Interviewer: The target is a bacterial NAD(P)H-dependent oxidoreductase.

Target sequence: MSSASPATSPKGRVLVLYAHPCPESFNAAVHEVVVETLAKSGWEVDDCDLNREGFFPVLTEIERRGYHDEPENIEPVRPYVERIQAADAIVMVFPVWNFGYPAILKGFLDRVFLPGVSFKLIDGKVRPGLTNIKKLYACATYGGTRWRAIQNADPPRKCVTRAVWYACGMPKKKYIACYDMNRNTEPKLKAHLERVRREMEAM

Starting binder: MSIPIKDAEEIIKIIKAYLNGEISLEELEKKLNEYANEGVDIDPPLDDAYDYLEELGNDSIIGVASYGLVLVEEALEEAKAAQ

This is the structural model for those sequences.
């Protein structure tokens, strides 16, 4: 008697990397819309709430010393490596703090985007390692305006749209941002949630 | 287009005023944010312009405002044609 085959989703599996600690935040509302909409649209959602999972964000001395020791280098973070390697898409949901990612999200990149995972050396050349990811979306919120983000070279956008994107083999990407959160209004926030819903439906 | 036609026409005027040097960046920010604060979602055409120019290594405030203007103008023309 054969074991049950794994369930398959019509659209595949999406890893949602969520990085806000507060359940009452606007980021939590965005996260809820992302997860609910993707599930209704036919995705198998792997909801990775980094704060609730207690993800430890610091690359340790031991981990750094073994950084290039493939394949054993993944052992400290194996469950997370397995989740990202099983995914067909990634959606990142985060606030921009101090011109960058929250520490817990940056720590995910530091500890999980390892040699043999995010990149491979083939014939002495660096090649993307996460080519299983066919879509890379981010939902980001900014305290300041779009124009000030551009003025400051917008590091978190570029980290997604260039660095993470390259590691995923240059998939379809979209960066969905809500700006000027320091001066928000209820109608503005509702309009953004509606935009996020439409973008997740179209994904 | 999710932007109402009359709001799109005013947004076009505001962006043109900035590009023509008639208003400052601060005034552009304030005037556009007034629409956003009332729930007029101005972000999609500006994000699309930003994403396009960023891929080309050409993302500047002037560039994003200029191409964002083009995208709003195109969306307005399509909306008027569909009436």
């Amino acid at each position: 008697m054969s074991s049950a085959s794994p369930a398959t989703s019509p659209k595949g599996r999406v890893l949602v990397l969520y990085a806000h600690p507060c359940p009452e935040s606007f980021n939590a509302a965005v996260h809820e819309v992302v997860v609910e909409t993707l599930a209704k649209s036919g995705w198998e959602v792997d909801d990775c709430d980094l704060n609730r999972e207690g993800f430890f964000p610091v690359l340790t001395e031991i981990e750094r010393r073994g950084y290039h020791d493939e394949p054993e280098n993944i052992e400290p973070v194996r469950p997370y490596v397995e989740r990202i390697q099983a995914a067909d898409a990634i959606v990142m949901v985060f606030p921009v703090w101090n011109f960058g990612y929250p520490a817990i999200l940056k720590g995910f990149l530091d500890r999980v985007f390892l040699p043999g995972v995010s990149f491979k050396l083939i014939d002495g050349k660096v090649r993307p390692g996460l080519t299983n990811i066919k879509k890379l979306y981010a939902c980001a919120t900014y305290g300041g305006t779009r124009w000030r983000a551009i003025q400051n070279a917008d590091p978190p956008r570029k980290c997604v749209t260039r660095a993470v994107w390259y590691a995923c083999g240059m998939p379809k990407k979209k960066y969905i941002a809500c700006y000027d959160m320091n001066r928000n209004t209820e109608p503005k926030l509702k309009a953004h949630l509606e935009r996020v819903r439409r973008e997740m439906e179209a994904m | 287009m999710s932007i109402p036609i009359k709001d799109a026409e005013e947004i076009i005027k505001i962006i043109k005023a900035y590009l023509n040097g008639e208003i400052s960046l601060e005034e552009l920010e304030k005037k556009l944010n007034e629409y956003a604060n009332e729930g007029v979602d101005i972000d999609p055409p500006l994000d699309d312009a930003y994403d396009y120019l960023e891929e080309l290594g050409n993302d500047s405030i002037i560039g994003v405002a200029s191409y964002g203007l083009v995208l709003v103008e195109e969306a307005l023309e399509e909306a008027k044609a569909a009436q």

Designer: All structures and binding effects here are computed, and would need experiments to confirm them.

Interviewer: What does L46D do to the binder?

Designer: The model finds it far less likely to bind. L46, in the binder's third helix, rests against the target's R146 and W147, and with aspartate no reliable pose emerges. A short, charged side chain probably makes a poor cover for the tryptophan ring.

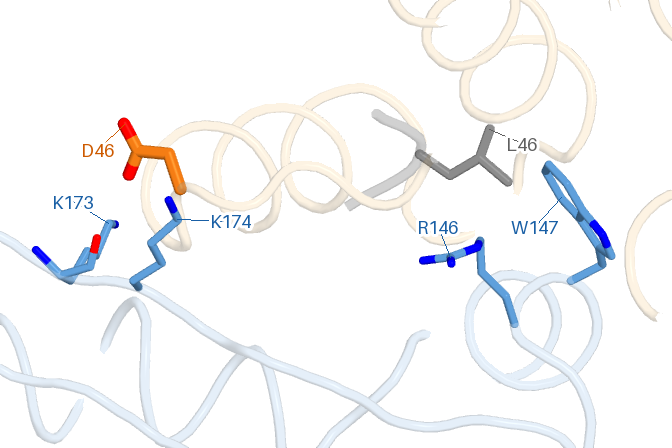
L46D overlaid on the earlier pose near R146 and W147, with the old side chain gray, the new one orange and target residues blue. The close-ups each come from a single predicted structure, whose polar contacts are dashed; a bond that most other predictions lack is treated as absent in the text.

Interviewer: And E54K, further along that helix?

Designer: Predicted binding becomes much less likely. E54 lies against the target's K158, hydrogen-bonds to T161 and forms a salt bridge with R162. Lysine brings positive charge to an already positive patch, which may be why the mutant finds no dependable placement.

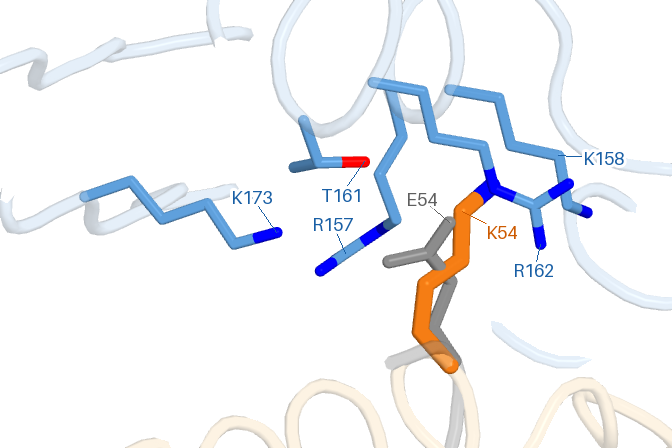
E54K overlaid on the earlier pose, near target K158, T161 and R162.

Interviewer: What about the neutral E54N?

Designer: It too is far less likely to bind, by the model, and its pose is uncertain. Charge repulsion cannot explain this one. Asparagine presumably gives up the salt bridge to the target's R162 while offering little nonpolar surface in return.

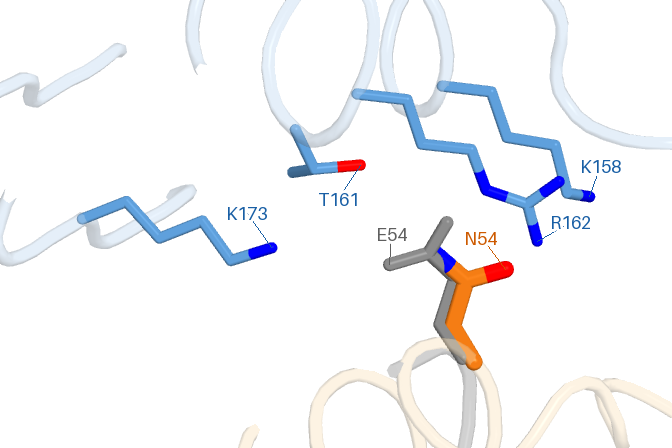
E54N overlaid on the earlier pose, beside target K158, T161 and R162.

Interviewer: How do E29D and P44E fare together?

Designer: This mutant is more likely to bind in the model, and becomes the running best. In the second helix, D29 stays against the target's T145 and W147 but trades a hydrogen bond to T145 for a salt bridge with R183. In the third, E44 keeps proline's contact with target R195 and adds a salt bridge to R198. The binder's D43 and D47 also gain hydrogen bonds. The new charge pairs seem to outweigh the nearby target acids D180 and E199, though neither edit can be credited alone.

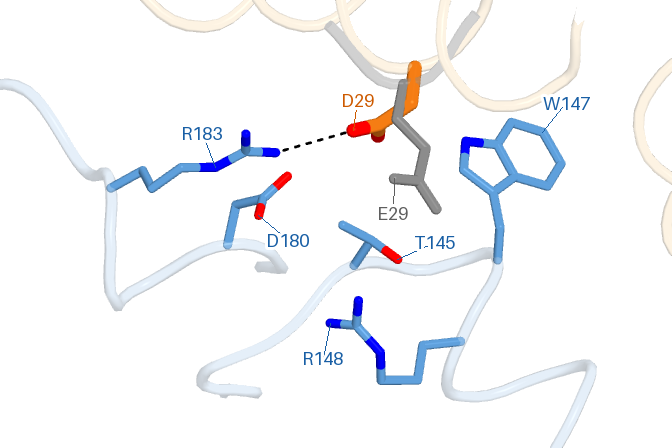
E29D with target T145, W147, D180 and R183.

Interviewer: What comes of L25W, G39V and Y50D?

Designer: The computed chance of binding drops sharply, with no trustworthy pose. L25 sits on the target's W147, and loop residue G39 only grazes the target. Y50 lies across target I150, D154 and R157, hydrogen-bonding to D154. Replacing that ring with an acid beside another acid is a plausible culprit, but the edits cannot be separated.

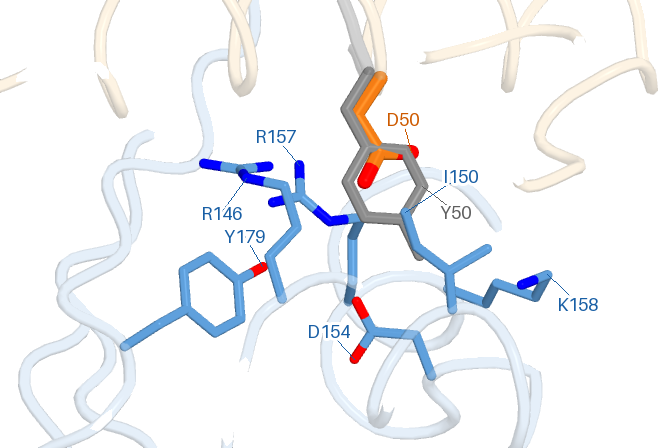
Y50D among target I150, D154 and R157.

Interviewer: And D47Y?

Designer: Binding is much less likely, according to the model. D47, in the third helix, makes salt bridges with the target's R146, R157 and R195 and a hydrogen bond to the backbone of A177. A bulky, neutral ring cannot balance those arginines, which probably explains the lack of a convincing pose.

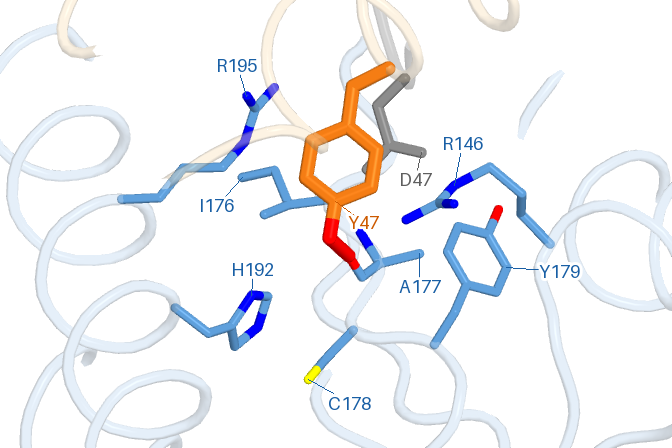
D47Y near target R146, A177 and R195.

Interviewer: What happens with E54I?

Designer: The model rates it more likely to bind, so it becomes the running best. I54 gives up the salt bridge to target R162 and the hydrogen bond to T161, but nestles against R157 and K158 while its backbone hydrogen-bonds to R162. Elsewhere, the binder's D48 loses a salt bridge to target K174. Arginine and lysine have long hydrocarbon stems, and isoleucine may cover them in a way the polar replacements cannot.

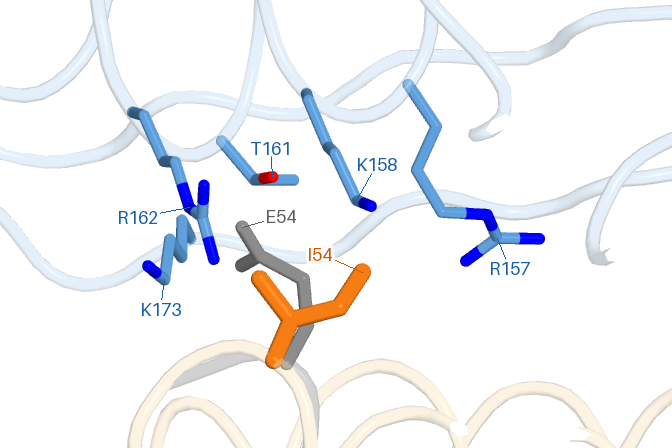
E54I with target R157, K158, T161 and R162.

Interviewer: How about D41E?

Designer: That mutant is predicted to be far less likely to bind. D41, in the loop before the third helix, touches the target's R195 and pairs with R198. Glutamate keeps the charge, yet no clear pose results. The extra length may fit badly, but the contacts do not show why.

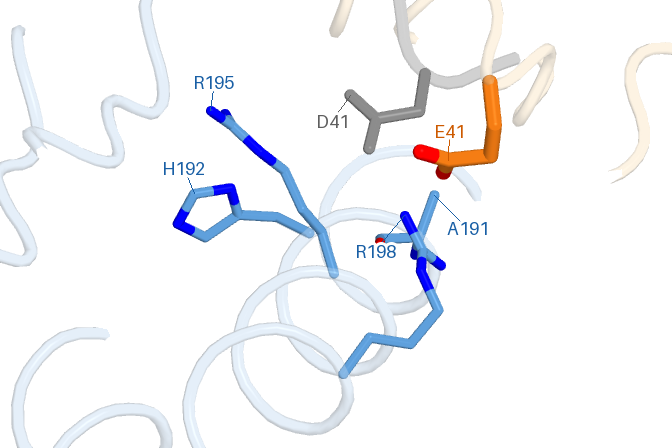
D41E overlaid on the earlier pose, near target R195 and R198.

Interviewer: And N33V with D47S?

Designer: The modelled likelihood of binding falls steeply, and the binder sits differently. Position 33, in the second helix, makes only glancing contact before and after. S47 merely brushes the target's R157 and K158, losing aspartate's salt bridges. That loss is the likelier cause, though it is not isolated here.

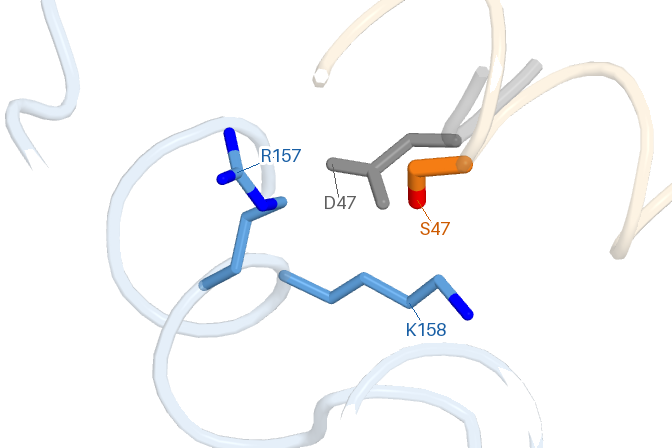
D47S near target R157 and K158, with the old binder laid onto the new pose.

Interviewer: What do S2Q, G39F and D59Y do?

Designer: They leave the binder far less likely to bind in the model, without a settled pose. All are loop edits. S2 has no lasting target contact, G39 has very little, and D59 forms a salt bridge with the target's K158. Losing that bridge or the glycine's flexibility could each contribute.

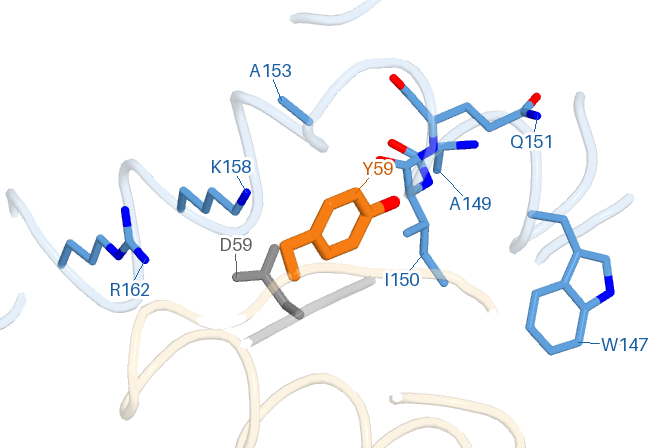
D59Y overlaid on the earlier pose, near target Q151, K158 and R162.

Interviewer: And D43W, E44W and I54Y?

Designer: By the model, binding becomes much less likely. These large rings in the third helix remove D43's salt bridge to target R146 and E44's to R198, and replace I54 against R157 and K158. No credible pose remains, perhaps through lost charge, crowding or both.

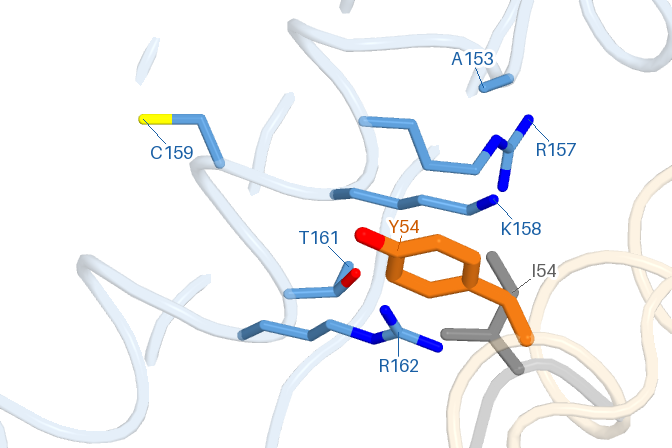
I54Y overlaid on the earlier pose, beside target R157, K158 and R162.

Interviewer: What about L46F?

Designer: It is more likely to bind, the model says, and is carried forward as the running best. Like leucine, F46 rests on the target's R146 and W147, and its broad ring may cover them better. The binder's D47 gains contact with A177 but loses its bridge to R146, and Y50 loses its hydrogen bond to D154. Together with L46D, this suggests the site prefers a sizeable hydrophobic group.

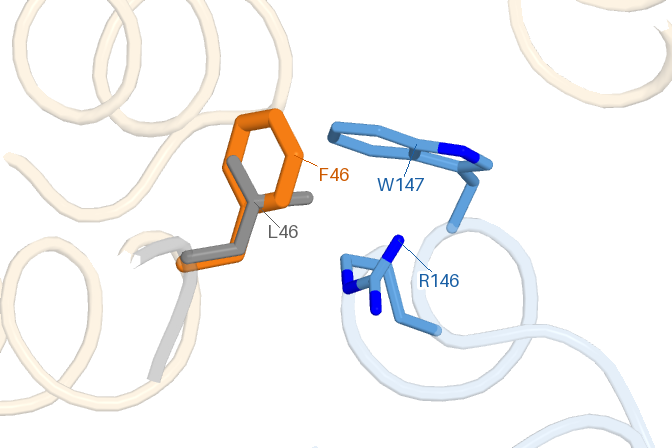
L46F with target R146 and W147.

Interviewer: How does E38R fare?

Designer: It is about as likely to bind by the model, so the running best stays. Either side chain at this spot in the second helix only skims the target's P187, so reversing the charge apparently matters little.

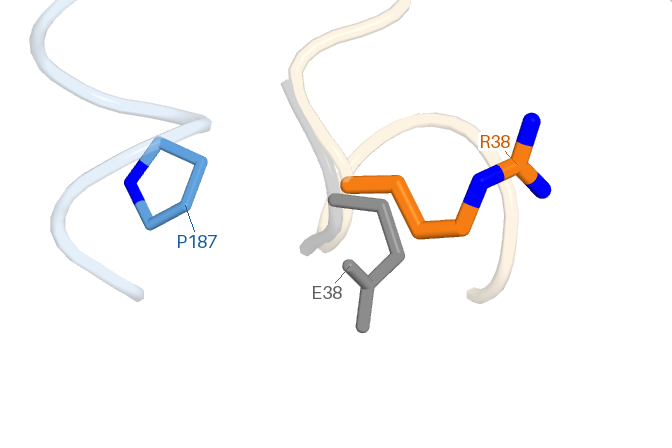
E38R beside target P187.

Interviewer: And D47I?

Designer: Here the prediction is a binder far less likely to bind. The pose changes, with I47 against the target's I150, D154 and R157. The salt bridges to R157 and R195 disappear, as does the hydrogen bond to A177. Every replacement tried at 47 removes the negative charge, which seems to anchor the binder.

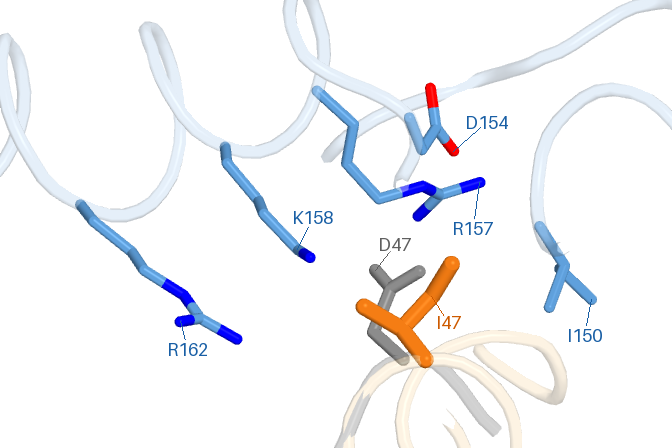
D47I near target I150, D154 and R157, with the old binder laid onto the new pose.

Interviewer: What follows from D41E, D43E and E55M?

Designer: The mutant is much less likely to bind in the model, and has no reliable pose. D41 touches the target's R195, D43 pairs with R146, and E55, in the third helix, pairs with K173. D41E alone was already costly, so this says little about lengthening D43 or neutralizing E55.

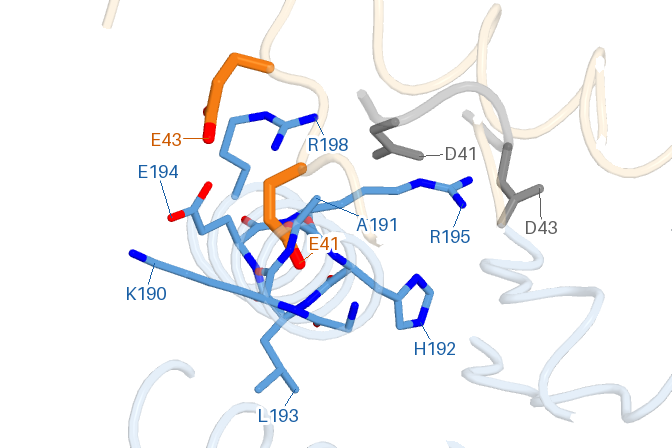
D43E and D41E overlaid on the earlier pose, near target H192, R195 and R198.

Interviewer: And E38D?

Designer: The predicted chance of binding is essentially unchanged, and the edit is not kept. Aspartate, like glutamate, hardly reaches the target's P187.

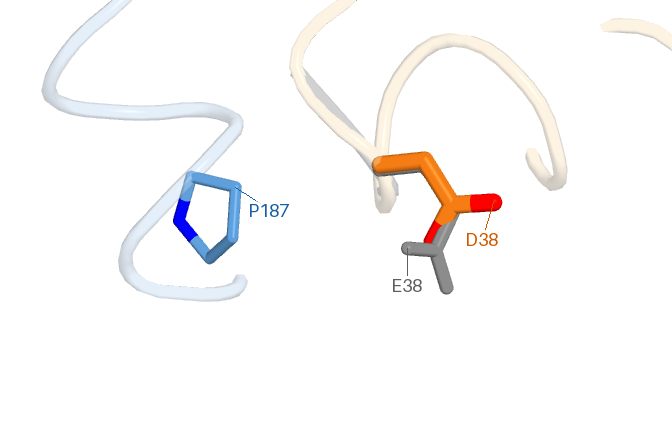
E38D beside target P187.

Interviewer: What about L53M, L56K and L69M?

Designer: With these the model judges binding more likely, making this the running best. Positions 53 and 56 are in the third helix and 69 is in the fourth, and none keeps steady contact with the target before or after. The binder's I54 loses a contact with target R162. The contacts do not explain the gain.

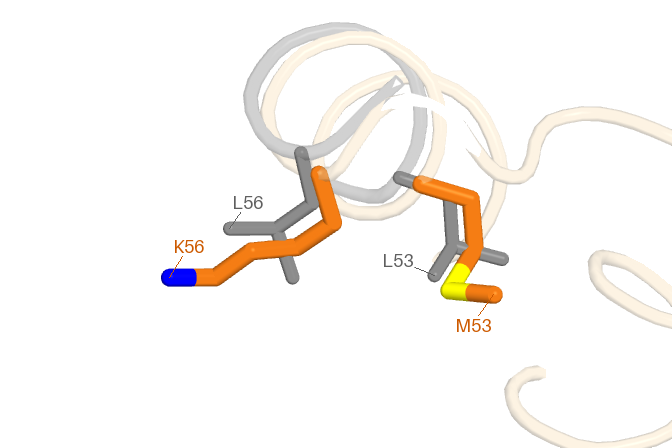
L53M and L56K, with no target residue close enough to be drawn.

Interviewer: Which design is best overall?

Designer: That one, carrying E29D, P44E, L46F, L53M, E54I, L56K and L69M. It is predicted to be far more likely to bind than the start, with a confidently modelled interface.

Final binder: MSIPIKDAEEIIKIIKAYLNGEISLEELDKKLNEYANEGVDIDEPFDDAYDYMIEKGNDSIIGVASYGMVLVEEALEEAKAAQ

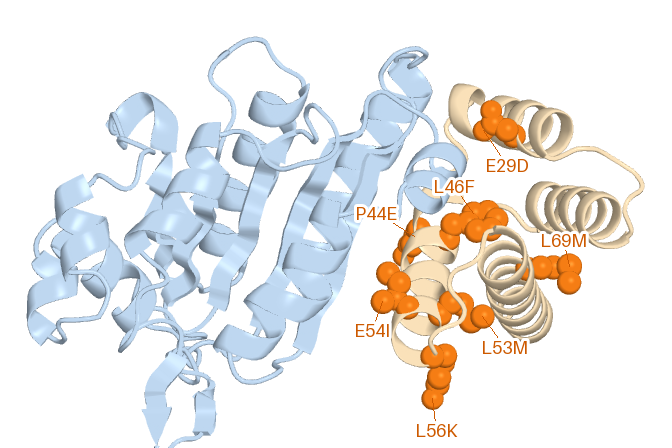
The final complex, with the target pale blue, the binder pale orange and side chains that differ from the start as orange spheres.

Interviewer: What does this target want from a binder?

Designer: The predictions favor hydrophobic cover on the target's W147 and I150, supplied by binder residues L25, L28, F46, Y50, I61 and V64. Around that, they favor acids facing the target's positive side chains. D47 has the clearest support, meeting R146, R157 and R195. D29 pairs with R183, D43 with R146, E44 with R198, D51 with R157, E55 with K173 and D59 with K158, though these pairs are not tested singly.

Charge is not the whole story, since binder position 54 does best with isoleucine against the target's R157 and K158, and 41 prefers aspartate to glutamate. Position 38 tolerates either charge. The predictions argue against removing the acid at 47, putting aspartate at 46, or placing lysine or asparagine at 54.